Side-chain changes in a minibinder against the antitoxin HigA

The site on HigA, an addiction module antidote protein from Enterobacterales, poses a problem of mixed chemistry. Aromatic and aliphatic side chains lie beside acidic residues and a proline-containing loop, so a binder has to cover nonpolar surface while accommodating charges and exposed backbone. The structures and binding effects described here, however plausible, are computed predictions and not measurements.

Target sequence: MNKMMANPPSVGEILVEEFLKPCNITQQQLADAMGISRKVVSQIVNGSRRLTVAEGALIAALFDMSCDFFLNIQHMSDRWEAHLLTEKHRWTPLVPSEFPYDDEVAAPAK

Starting binder, 84 residues: SDAAKRFFRRAIDNATPDERRAILEVFGFDSADDLLEFVDDIDDQDELEDALIIVKMIRPFVRINRPYRRFLRLFLGDDDDDDD

A model of the two together, with the target as the first chain:
């Protein structure tokens, strides 16, 4: 039980374990197909670099998935991490608990 | 589309017993064969890819013995209005 605070899987972890390895695709082959350096692929895989919109769409096309497939995975991991952080921290809202009715929300602020 | 079905089948075939049980429970099936037949009949690419994402994300949670139901409620648009 050495990983008591396990984060959700990153898109890079999913890419390697669930797509590259099962298809016998190396990180160098992926880099070549994407037209980027092997170092950039390694950074995506280890989580130090996020997928850009273009990278996500390209990887999805390479695996014959819809363009947002890997971007959706990255987003789901981000949302889970946000929930973990919110449970760990007790952040105080800047908005009041007695928020105005709809007509007051439409009024311009001074 | 054929790629997503093949990835789905591979994910089920390579799943541990605990992973397979969790996946079957989430999708509401009694057997992996019934689930795979259902997936083979999915024509909507978005529906198929959503199912694949669910499977791919559940397996790491089960692998590290971490509860996945809260994760799924967040991302499947569950209307859980629990006040807690």
């Amino acid at each position: 039980m050495n990983k008591m605070m396990a984060n959700p899987p990153s898109v890079g972890e999913i890419l390697v374990e669930e797509f590259l390895k099962p298809c016998n695709i190396t990180q160098q082959q992926l880099a070549d197909a994407m037209g980027i350096s092997r170092k950039v692929v390694s950074q995506i895989v280890n989580g130090s670099r996020r997928l850009t919109v273009a990278e996500g769409a390209l990887i999805a096309a390479l695996f014959d998935m819809s363009c947002d497939f890997f971007l959706n995975i990255q987003h789901m991991s981000d949302r889970w991490e946000a929930h973990l952080l919110t449970e760990k921290h007790r952040w105080t809202p800047l908005v009041p608990s007695e928020f105005p009715y709809d007509d007051e929300v439409a009024a311009p602020a001074k | 589309s054929d790629a997503a079905k093949r990835f789905f089948r591979r994910a089920i075939d390579n799943a541990t017993p605990d992973e397979r049980r969790a996946i079957l429970e989430v999708f509401g099936f009694d057997s992996a064969d019934d689930l795979l037949e259902f997936v083979d009949d999915i024509d909507d690419q978005d529906e198929l890819e959503d199912a694949l994402i669910i499977v791919k994300m559940i397996r790491p949670f089960v692998r590290i013995n971490r509860p996945y139901r809260r994760f799924l409620r967040l991302f499947l648009g569950d209307d859980d209005d629990d006040d807690d």

The binder's fourth helix supplies most of the starting interface, meeting target P9, I14, E18, F69, I73 and M76. Its first helix lies against target F19, P22, C23 and M65, and its fifth against target M76, R79, W80 and H83. Each trial modifies the current lead, initially this starting design.

Trial 1 combines R66E and F75Y. Binder R66, in a loop, only grazes target M5, W80 and L84, while binder F75, in the fifth helix, rests on target M76 and R79. With both changes, the complex is predicted to be less stable. The variant cannot be placed reliably, so neither the charge reversal nor the added hydroxyl can be singled out.

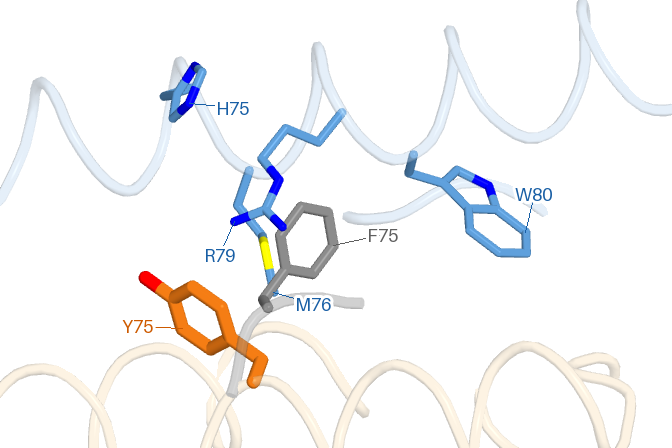
F75Y beside target M76, R79 and W80, with the old side chain gray, the new one orange and target residues blue. Each close-up shows one of several predicted models, with close polar atoms joined by dashes; some don't hold up in repeat predictions, and the text doesn't count them.

Trial 2 makes R70P and F75L in the fifth helix. Binder R70 brushes target W80 and E87, and binder F75 meets target M76 and R79. Predicted binding improves, and this variant becomes the current lead. The proline sits against target W80 and the leucine against M76. Elsewhere, binder R63 gains a salt bridge to target E18, and binder R66 meets target A6 and hydrogen-bonds to the N7 backbone. Smaller side chains may let the binder settle differently, though the credit cannot be divided.

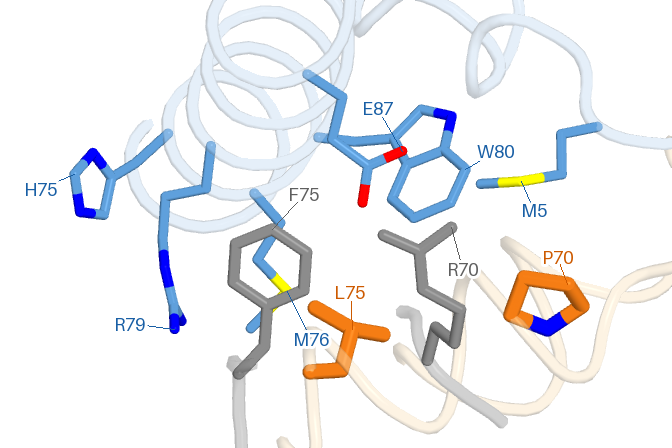
R70P and F75L with target M76, R79, W80 and E87.

Trial 3 pairs R63A with L74E. Binder R63, in the fourth helix, forms the salt bridge to target E18. Binder L74, in the fifth, touches target R79, W80 and H83, with a backbone hydrogen bond to R79. The variant is computed to underperform the current lead. Alanine makes no lasting contact, and glutamate keeps only target H83. The lost salt bridge may contribute, but neither change is tested alone.

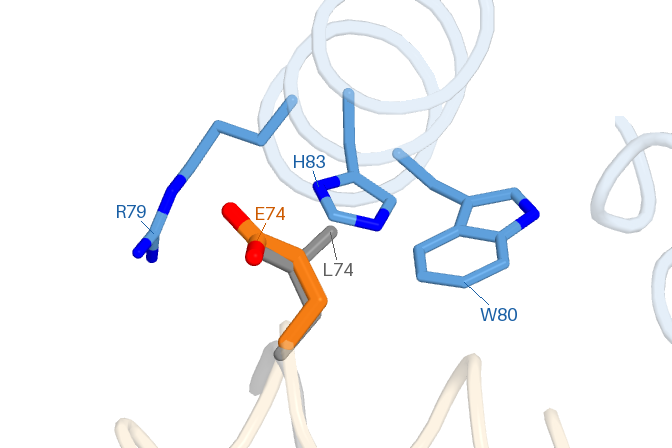
L74E with target R79, W80 and H83.

Trial 4 introduces P67I at a binder loop residue that touches target M4. With this substitution, the binder is expected to bind less strongly. No dependable binding geometry emerges, so contacts offer no explanation.

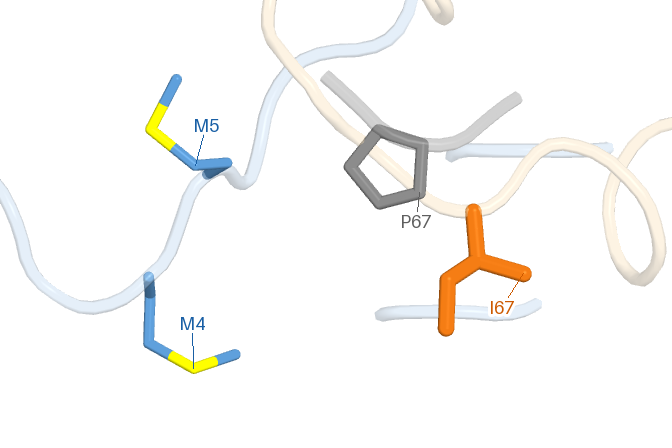
P67I near target M4 and M5.

Trial 5 makes P67D, replacing the same proline beside target M4. Computed affinity improves, and the change is carried forward. Aspartate has no persistent target contact to account for the gain. Its negative charge might suit the loop itself, or act at a distance on the target's amino-terminal region, which carries K3.

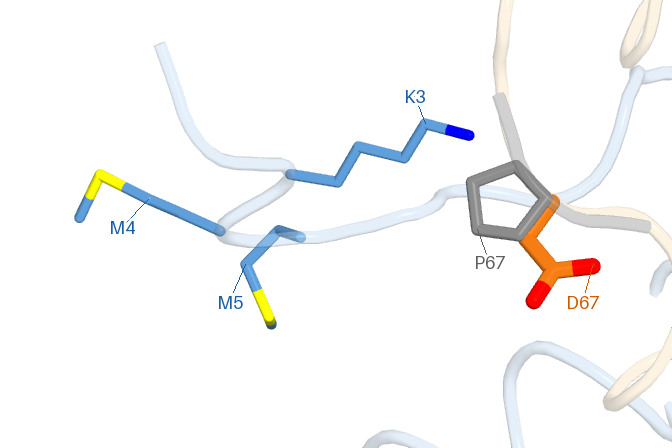
P67D near target K3, M4 and M5.

Trial 6 tests F71Y in the fifth helix, where the phenylalanine leans on target W80. The predicted outcome for binding is a loss. Tyrosine still meets W80, but binder M57 loses target I73 and M76. The hydroxyl may shift the helices enough to loosen nearby nonpolar packing.

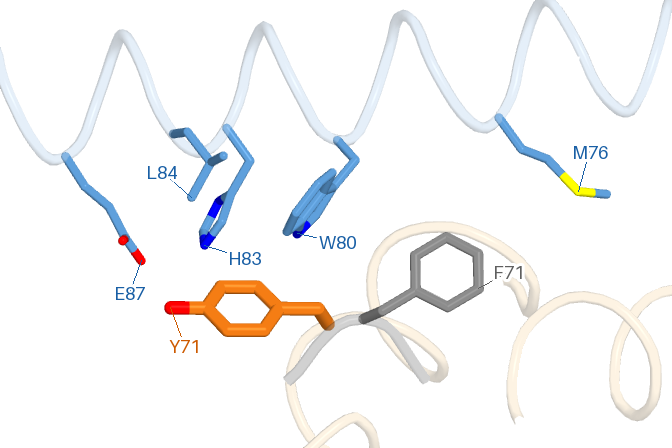
F71Y with target M76, W80 and H83.

Trial 7 makes D46E at a fourth-helix residue in marginal contact with target S66. The modelled complex is about as stable as before, and the current lead stays. Glutamate finds no regular partner, which suggests a peripheral position that accepts either acid.

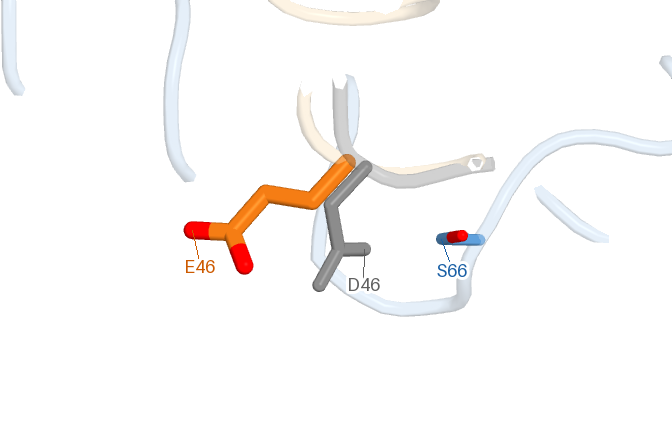
D46E beside target S66.

Trial 8 combines F7D and R63Y. Binder F7, in the first helix, nestles among target F19, C23, F63 and M65, while binder R63 only skims target E17 and E18 in the current lead. Predicted binding falls sharply, and the variant has no trustworthy placement. Putting a carboxylate into a hydrophobic patch is a likely cause, although R63Y may share the blame.

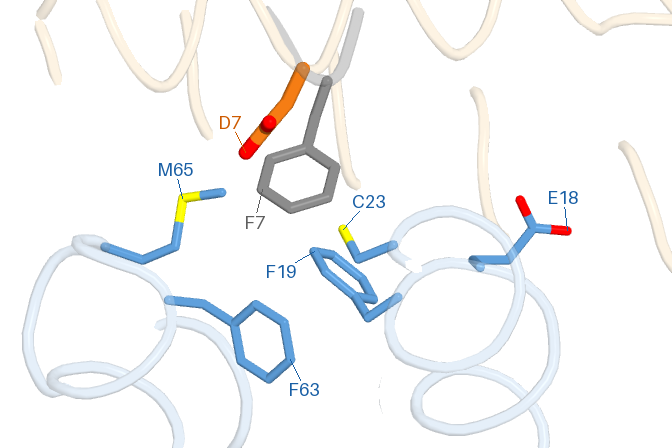
F7D, with the variant laid onto the earlier design's pose, among target F19, C23, F63 and M65.

Trial 9 pairs M57R with N65G. Binder M57, in the fourth helix, lies against target I73 and M76, whereas the binder's loop residue N65 has no consistent contact. The variant is predicted to underperform the current lead by a wide margin. Arginine touches target I14 and hydrogen-bonds to target S77 and the backbones of P9 and I73, while glycine stays unengaged. These bonds may not repay the cost of burying a charge, and glycine could also loosen the loop.

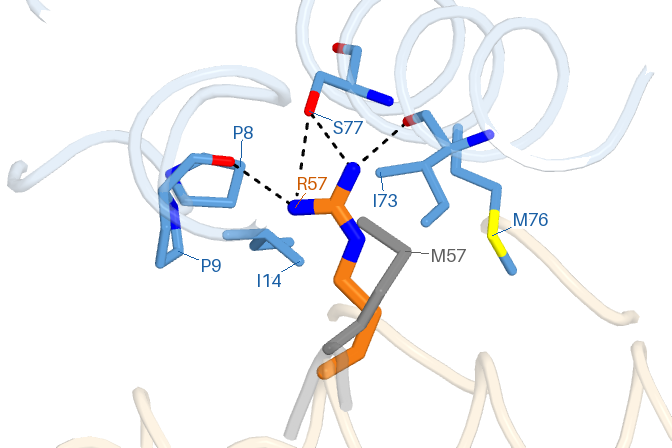
M57R among target P9, I14, I73, M76 and S77.

Trial 10 makes D67Q at the loop aspartate, which has no regular target partner. Bearing glutamine, the binder is expected to bind much less strongly. The new residue also lacks a partner, so contacts do not explain the drop. Since aspartate outdoes proline, isoleucine and glutamine here, its charge or its influence on loop shape probably matters.

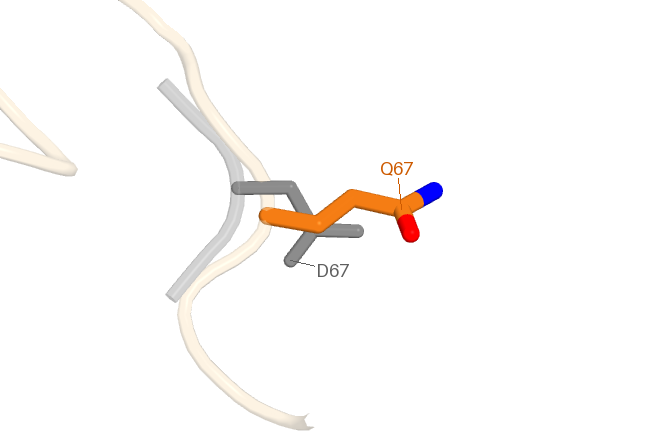
D67Q, with the old binder laid onto the new pose and no target residue close enough to draw.

Trial 11 tests R59Q in the fourth helix, where the arginine forms a salt bridge with target E18. Computed affinity is on par with the current lead, which is retained. Glutamine scarcely reaches E18, suggesting that this bridge adds little net stability, as is common for ion pairs exposed to water.

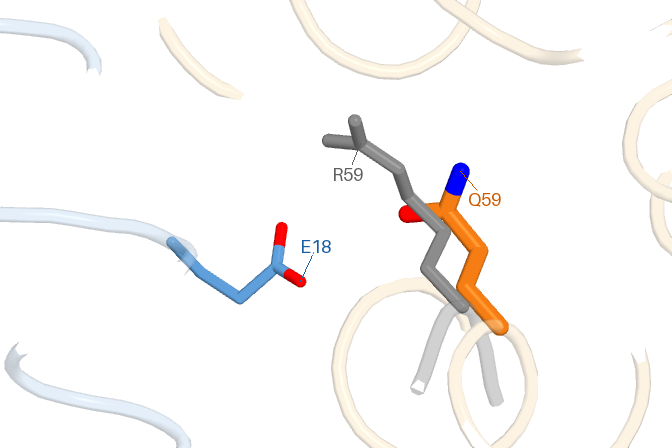
R59Q beside target E18.

Trial 12 combines E49S and M57L in the fourth helix. Binder E49 hydrogen-bonds to the side chain and backbone of target S66 and touches target F69, close to the like charge of D68. Binder M57 meets target I73 and M76. The predicted result is a large loss of binding, with no reliable pose. Serine may be too short to keep the hydrogen bonds, or branched leucine may fit less well than flexible methionine.

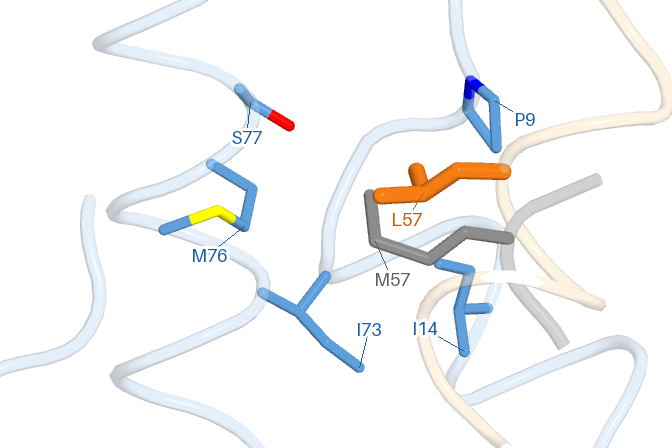
M57L among target P9, I14, I73 and M76.

Trial 13 makes P70A at the fifth-helix proline that rests on target W80. With alanine, the complex is predicted to be less stable. That contact disappears, binder M57 loses target I73, and binder L74 no longer packs against target R79. The proline ring may both supply nonpolar surface and help position the helix.

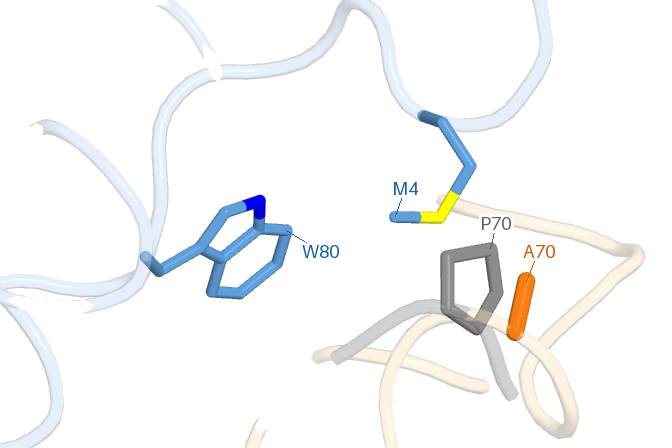
P70A with target M4 and W80.

Trial 14 introduces K56A in the fourth helix. The lysine touches target E18 and F19, forming a salt bridge with E18 and a hydrogen bond to its backbone. Predicted binding improves, and the variant becomes the current lead. Alanine retains only a packing contact with target E18. Immobilizing and partly dehydrating the lysine may cost more than its polar bonds return, especially with binder R59 already paired to the same acid.

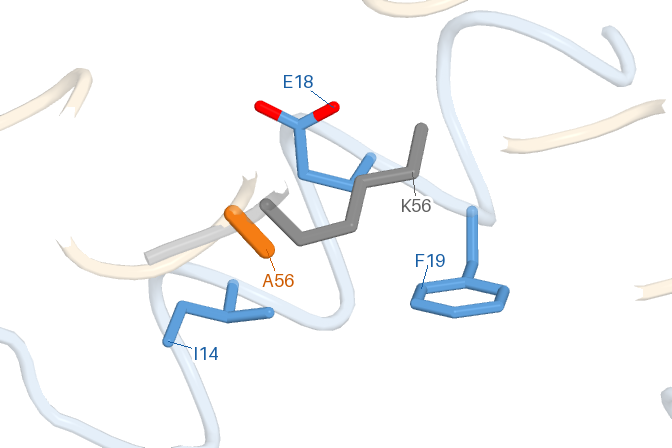
K56A with target I14, E18 and F19.

Trial 15 pairs P17D with F61M. Binder P17, in the second helix, has no sustained target contact, and binder F61, in the fourth, touches target P9 and W80. The modelled variant performs about like the current lead and is not kept. Aspartate remains unengaged and methionine keeps only target P9. Binder L74 gains target H83 while binder M57 loses target I73, so gains and losses may offset each other.

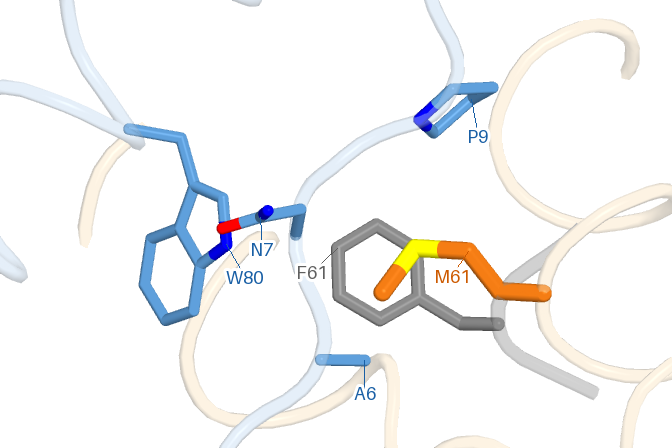
F61M with target A6, N7, P9 and W80.

Trial 16 combines P60Q and L74E. Binder P60, in the fourth helix, touches target P9, and binder L74 meets target R79 and W80, with a backbone hydrogen bond to R79. Computed affinity improves, and both changes are kept. Glutamine spans target P8, P9, S10 and E13 and hydrogen-bonds to the S10 backbone. Glutamate lies against target W80 and H83 and hydrogen-bonds to the histidine. Binder A56 takes over target I14 from binder M57, binder R63 regains its bridge to target E18, and binder I64 reaches target P8. Because L74E also appears in an unfavorable pair in trial 3, glutamine is the more plausible source of the gain, but no variant isolates it.

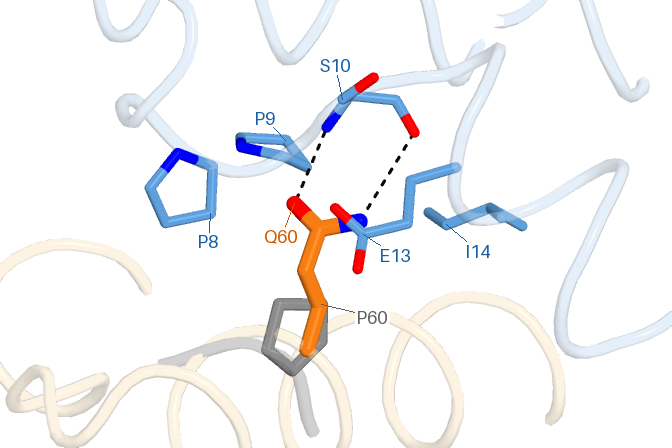
P60Q with target P8, P9, S10, E13 and I14.

The best design overall carries K56A, P60Q, P67D, R70P, L74E and F75L. It is predicted to bind far better than the starting design, and its interface is modelled with confidence.

Final binder: SDAAKRFFRRAIDNATPDERRAILEVFGFDSADDLLEFVDDIDDQDELEDALIIVAMIRQFVRINRDYRPFLRELLGDDDDDDD

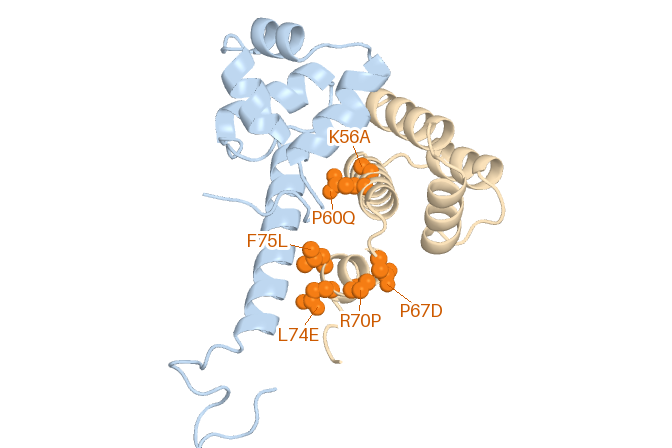
The whole final complex, with the target pale blue, the binder pale orange and side chains that differ from the start as orange spheres.

The predictions favor a nonpolar core, with binder F7 against target F19, C23 and M65, and binder L52, I53 and M57 covering target F69, I73 and M76. In the fifth helix, near target W80, they prefer proline to alanine at binder position 70 and phenylalanine to tyrosine at 71. Around the core, the favored design places hydrogen bonds from binder E49, Q60 and E74 to target S66, S10 and H83, respectively, and sets binder R63 against target E13 and E18. Support for those residues, as for binder F7, M57 and L75, comes from contacts and paired changes, while L52 and I53 are untested.

Single changes favor a small alanine at binder position 56 and aspartate at 67, and suggest some freedom at 46 and 59. The predictions argue against isoleucine or glutamine at 67 and, more tentatively, against charge at 7 or 57. They also caution against assuming that every salt bridge to target E18 helps.